Side-chain replacements in a minibinder against a MarR-type domain

A tyrosine on one of the target's strands, with an aspartate close by on either side, gave this site its character. The target was an HTH marR-type domain-containing protein from Entotheonella factor, possibly a single domain of it, and the binder was a helical protein of 63 residues. All structures and binding effects described here were predicted by computation, and experiments might show something different.

Target sequence: MAAQRLSKLQRRIMRHLFAQYQRTQGGIAMGHLELAQTLGHDKGNLSHSLKTLEARGWVEVGRTPGGQADYVDLTPEGRKLACKIEQGCD

Starting binder: HILKRIIKLLIKEAEKLAKSGDYLGAYRLAHSILKFMHKNGYFPDKTRKKVIELNKEADAKIQ

Modelled complex:
Amino acid sequence: MAAQRLSKLQRRIMRHLFAQYQRTQGGIAMGHLELAQTLGHDKGNLSHSLKTLEARGWVEVGRTPGGQADYVDLTPEGRKLACKIEQGCD
Amino acid sequence: HILKRIIKLLIKEAEKLAKSGDYLGAYRLAHSILKFMHKNGYFPDKTRKKVIELNKEADAKIQ
């Protein structure tokens, strides 16, 4: 059930967040423009991919009432999926 | 009132951790504060931006 297909960008986002989780046990306090620049992708495509990952329960995006994104974290389910993407995480 | 006091005390603690070189501890606390603010719907602009800055500064220094 959790082994659904991910886009290239979605896989890259999940891998990036998992690396942060392994290093810090937390997420990334970054807006979507800054995160897109970090990953070398368009902000629109990044924002769309994050909404999809959020809707599927794999990431949590903290947004202000004005719509500004403050952070992106993996959910527990997202960590399990990211671990499978790496194929070396038991 | 109470949320403001709690957050100010936690920010001071995060700053103390960073000053002492415990960047992972400072990062984790700052990130927890940010999520706490979001959970409670508490978004004062200056405080929120300070917490984000503390989190980013600590993150950049974690080995």

That tyrosine was Y71, flanked by D70 and D73. The binder's second helix ran across these residues and the target's G26–G27 loop, binder F43 rested on target T64 and P65, and the third helix reached from target D70 to R23. Each round made its replacements on the current lead, the best design up to that point.

Round 1. K35H/D59K was predicted to be strongly deleterious. Binder K35 had formed salt bridges with target E60 and D73, and binder D59 had paired with target R23. Histidine is shorter than lysine and mostly uncharged, and a lysine at 59 would face another positive charge. Either could have hurt, but the variant could not be placed reliably on the target, so its contacts were unknown.

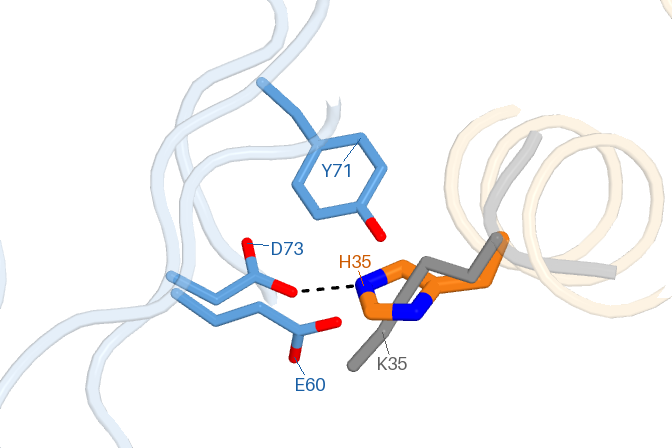
K35H beside target E60, Y71 and D73, with the old side chain gray, the new one orange and target residues blue. In every panel, a dashed line is a polar contact in that particular model; some don't hold up in repeat predictions, and the text doesn't count them.

Round 2. H31F/F43Y came out far ahead in the prediction and became the current lead. H31 had touched target G27 and Y71 and hydrogen-bonded to D73. Phenylalanine gave up that bond but extended the packing to target G26, I28 and A29. Glycines leave their backbone exposed, which may suit a broad, flat ring. Y43 lay on target T64 and P65 as F43 had, so position 31 was the likelier source of the gain, although neither replacement was tested alone.

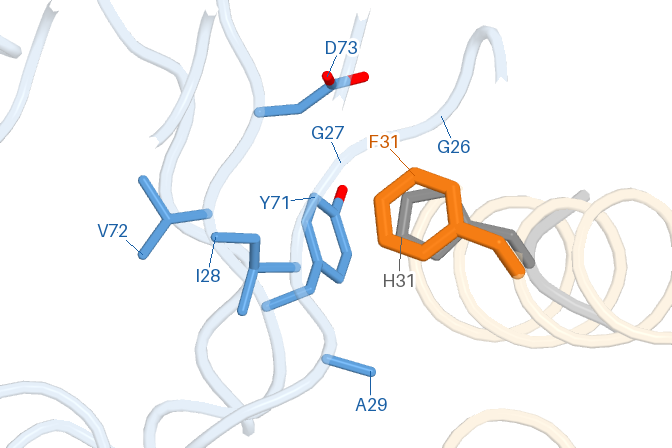
H31F with target G26 to A29, Y71 and D73.

Round 3. Y27F/H38G scored far below the current lead. F27 still lay against target T24 but lost the tyrosine's hydrogen bonds to Q20 and the G27 backbone. H38 had covered target G62, R63, D70 and Y71 and hydrogen-bonded to D70, whereas glycine made no lasting contact. Binder L34 and I52 also slipped off target D70. Removing so well connected a side chain, and putting flexible glycine in a helix, probably cost the most.

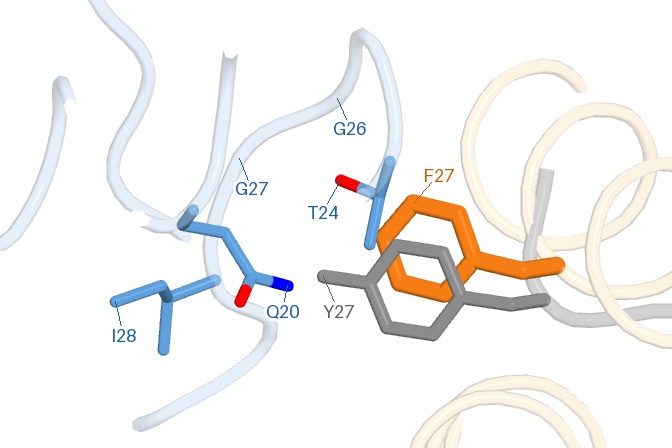
Y27F with target Q20, T24, G26 and G27.

Round 4. F31K/N55V was predicted to bind much more weakly. K31 retained target G26 and I28 but lost G27, A29, Y71 and D73, suggesting that a slender, charged chain could not stand in for the ring. V55 found target M30, where asparagine had only grazed A29, but the pair was still discarded.

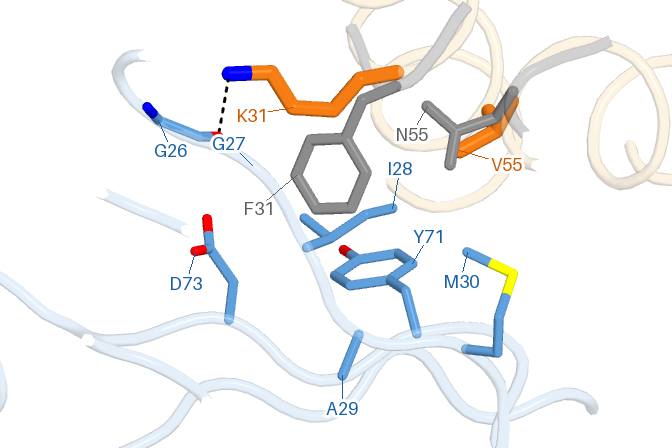
F31K/N55V with target G26 to M30, Y71 and D73.

Round 5. L34Y/D59Y fell far behind in the prediction. Y34 kept leucine's contacts with target D70 and Y71, reached A29 and added a hydrogen bond to D70. Y59 traded the salt bridge with target R23 for a hydrogen bond and packing against R23 and T24. Meanwhile, binder R48 lost target T64 and its salt bridge to D70, and binder I52 left D70. The bulkier rings may have made their contacts at the expense of established ones.

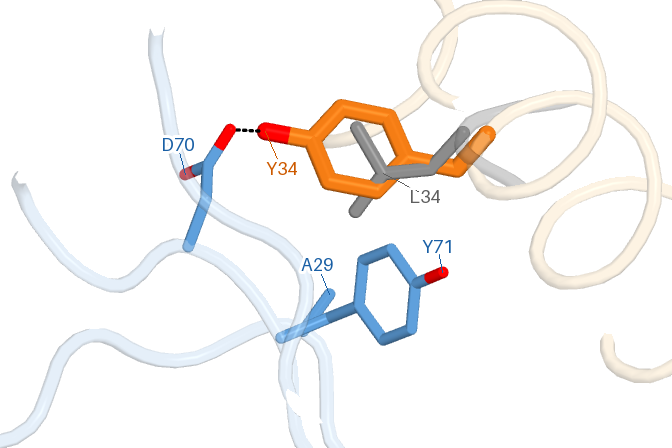
L34Y with target A29, D70 and Y71.

Round 6. L24F/Y43Q was predicted to be deleterious. F24 added target Q25 to leucine's contact with T24, but Q43 only brushed R63, T64 and P65, where tyrosine had rested on the latter two. Aromatic rings pack well against proline, so losing this one plausibly outweighed the new hydrogen bonds made by binder Y27 and H38.

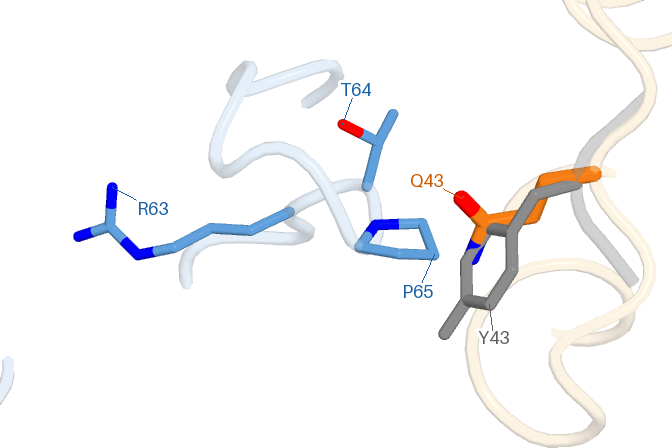
Y43Q with target R63, T64 and P65.

Round 7. Y43W/D59T scored below the current lead. Tryptophan met the same target residues as tyrosine, T64 and P65, so its extra size reached no new partner. T59 lost the salt bridge and stayed only marginally in contact with target R23. That was the more visible change, but a poorer fit of the larger ring could not be excluded.

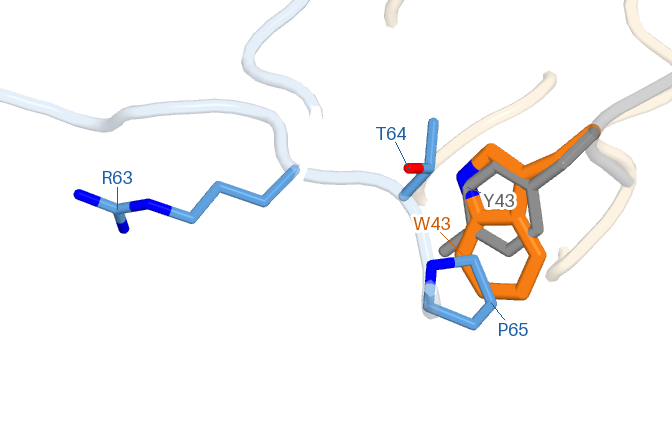
Y43W with target R63, T64 and P65.

Round 8. With R48Q/D59N, predicted binding was much weaker. R48 had packed against target T64 and formed a salt bridge with D70, while Q48 offered just a hydrogen bond to D70. N59 likewise exchanged its salt bridge for hydrogen bonds to target Q20 and R23. Neutral amides thus preserved polar contact, but apparently could not make up for losing both charge pairs together.

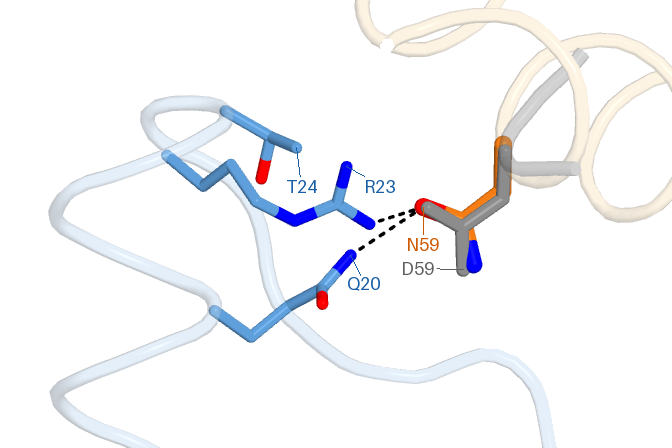
D59N with target Q20, R23 and T24.

Round 9. R28Y/F31Y was predicted to be roughly neutral, and the current lead stayed. Y28 leaned on target Q25 as arginine had. Y31 held on to target G26, G27, Y71 and D73, giving up I28 and A29 while gaining a hydrogen bond to D73. The shared six-membered ring seemed to preserve the essential packing.

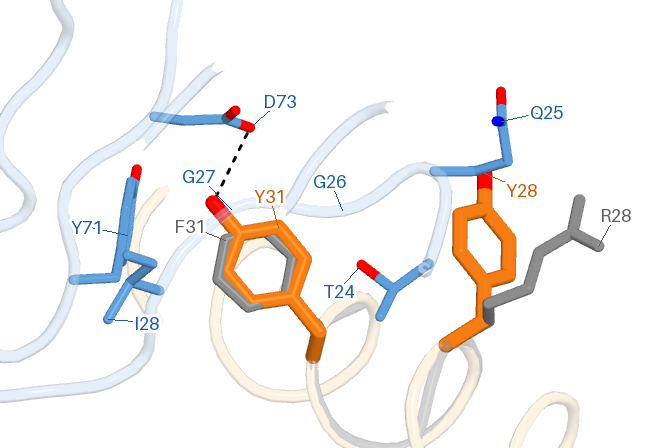
R28Y/F31Y with target Q25, G26, G27, Y71 and D73.

Round 10. F31E/R48T was predicted to be severely deleterious. E31 hydrogen-bonded to target Y71 and the G27 backbone, but covered less of the loop and brought a negative charge close to target D73. The short T48 scarcely reached target D70, ending that salt bridge, and binder K35 lost its pairing with target E60. Both replacements made the binder a poorer electrostatic match for this acidic surface, a likely reason for the drop.

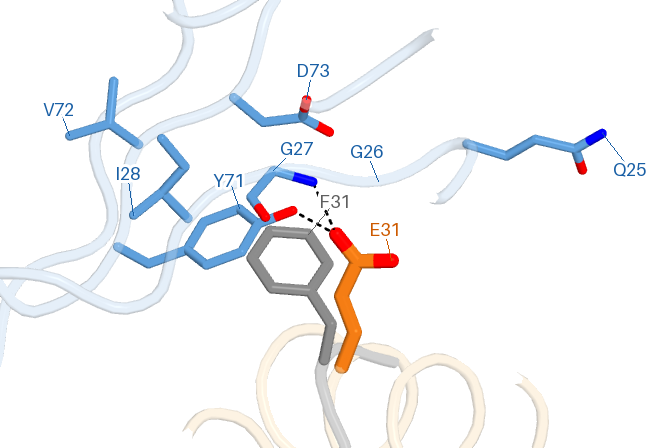
F31E with target G26, G27, Y71 and D73.

Round 11. Y27F/R28Q was predicted to bind more tightly and was carried forward as the current lead. F27 again gave up hydrogen bonds to target Q20 and G27, and packed against T24 and G26. Q28 exchanged arginine's contact with target Q25 for a hydrogen bond to the T24 backbone, while binder D59 picked up one to target Q20. The credit could not be divided, but the success of a design containing F27 pointed to H38G as the main problem in round 3.

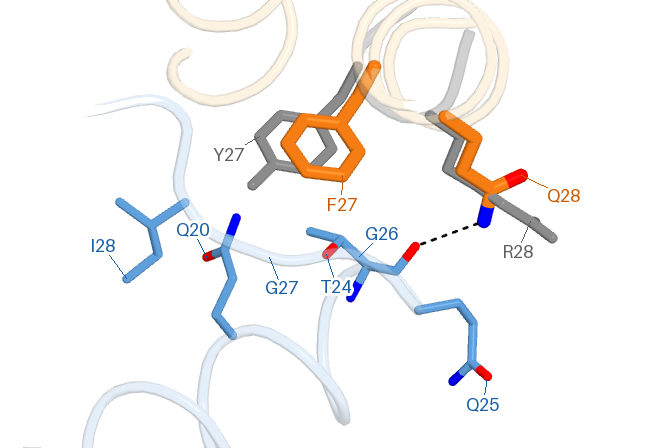
Y27F/R28Q with target Q20 and T24 to G27.

Round 12. L24V/F31I came out far behind in the prediction. The shorter V24 nearly lost touch with target T24. I31 kept only target Y71, letting go of D73 and the whole stretch from G26 to A29. Hydrophobicity alone seemed insufficient at position 31, where a branched chain lacked the ring's reach and flat face.

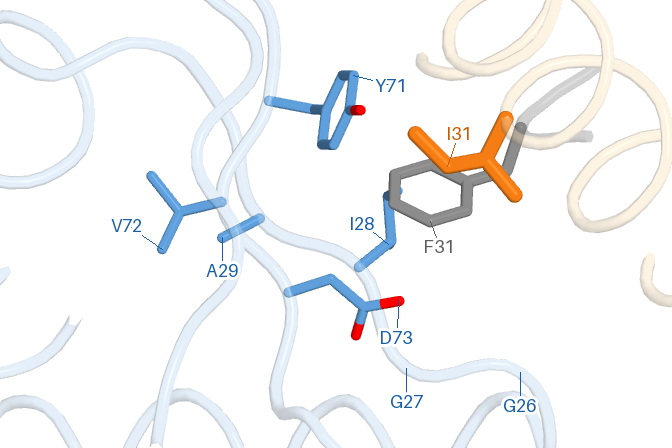
F31I with target G26 to A29, Y71 and D73.

Round 13. N55T/Q63N scored about level with the current lead and was not kept. T55 settled against target A29, which asparagine had only skimmed, while binder F31 lost target I28 and A29, so the changes may have offset each other. At the binder's C-terminus, N63 grazed target R23, where glutamine had made no stable contact.

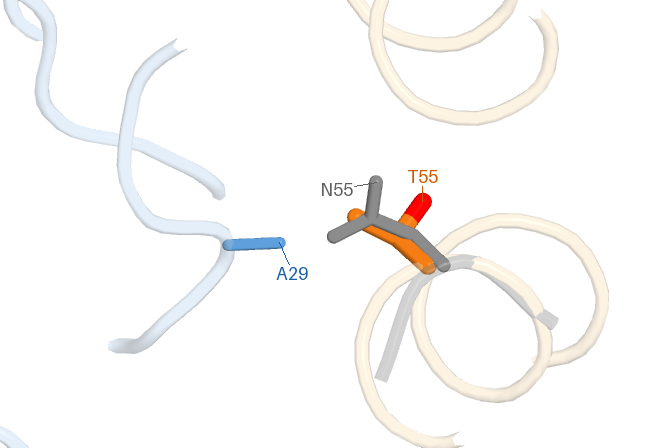
N55T with target A29.

Round 14. F31M/I52V was predicted to bind far more weakly. M31 touched target G27 and I28 but lost G26, A29, Y71 and D73, so it no longer linked the loop to the strand. V52, one carbon shorter than isoleucine, left target D70 and made only glancing contact with A29. Both replacements reduced packing, and either could have contributed.

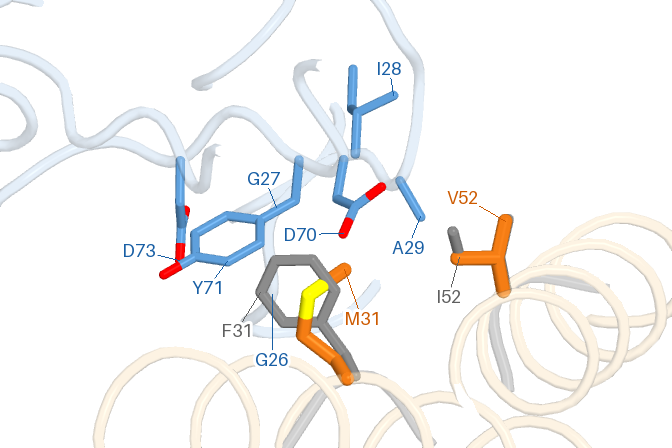
F31M/I52V with target G27, I28, A29, D70 and Y71.

Round 15. Y43S/N55Q scored far below the current lead. Serine did not hold the contact that tyrosine had made with target T64 and P65, and binder L34 lost target D70. Q55 packed against target A29, yet the pair still fared poorly. Together with round 6, this suggested that position 43 needed a ring to cover the target's proline.

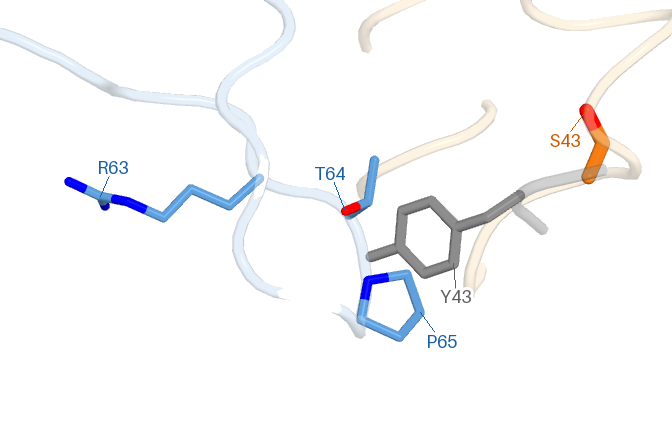
Y43S with target R63, T64 and P65.

Round 16. F27H/D59S was predicted to be about neutral, leaving the current lead in place. H27 stayed on target T24, lost G26 and hydrogen-bonded to Q20. S59 lost aspartate's bonds to both Q20 and R23 of the target. Histidine may have compensated, or the salt bridge may have mattered little, which would place more of the earlier losses on the replacements that accompanied those at 59.

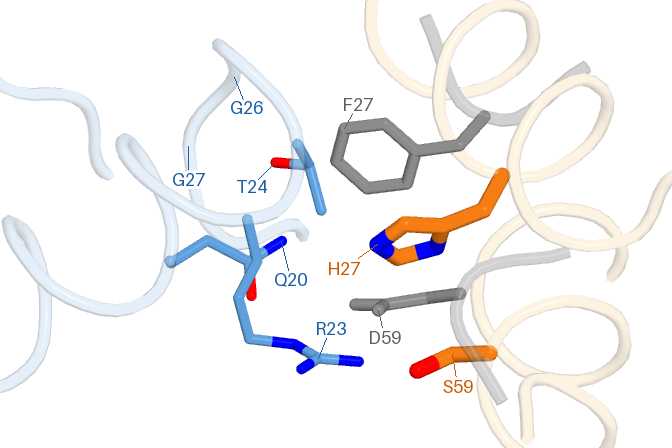
F27H/D59S with target Q20, R23, T24 and G26.

The best design was the lead from round 11, carrying Y27F/R28Q/H31F/F43Y. It came out far ahead of the starting binder in the prediction, with a confidently modelled interface.

Final binder: HILKRIIKLLIKEAEKLAKSGDYLGAFQLAFSILKFMHKNGYYPDKTRKKVIELNKEADAKIQ

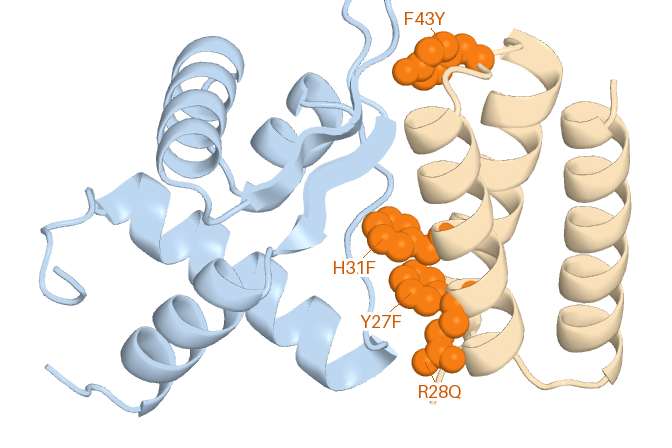
The final complex, with the target pale blue, the binder pale orange and side chains that differ from the start as orange spheres.

Because replacements came in pairs, preferences at single positions remained inferences. The predictions most consistently favored phenylalanine or tyrosine at binder position 31, spanning the target's glycine loop and Y71. They also favored a single aromatic ring at 43 against target T64 and P65, and H38 across target G62, R63, D70 and Y71. Positive side chains at binder 35 and 48 suited target E60, D73 and D70, with binder L24, L34 and I52 supplying the surrounding packing. Binder F27 and Q28 together suited the region around target T24. Binder D59 complemented target R23 but appeared dispensable alongside H27, and binder K56, paired with target E34, was never varied.

The predictions argued against charged or aliphatic side chains at binder 31, small or flexible polar ones at 43, glycine at 38 and loss of the positive charges facing the target's acidic strands. New hydrogen bonds seldom made up for lost packing or charge pairing in that region.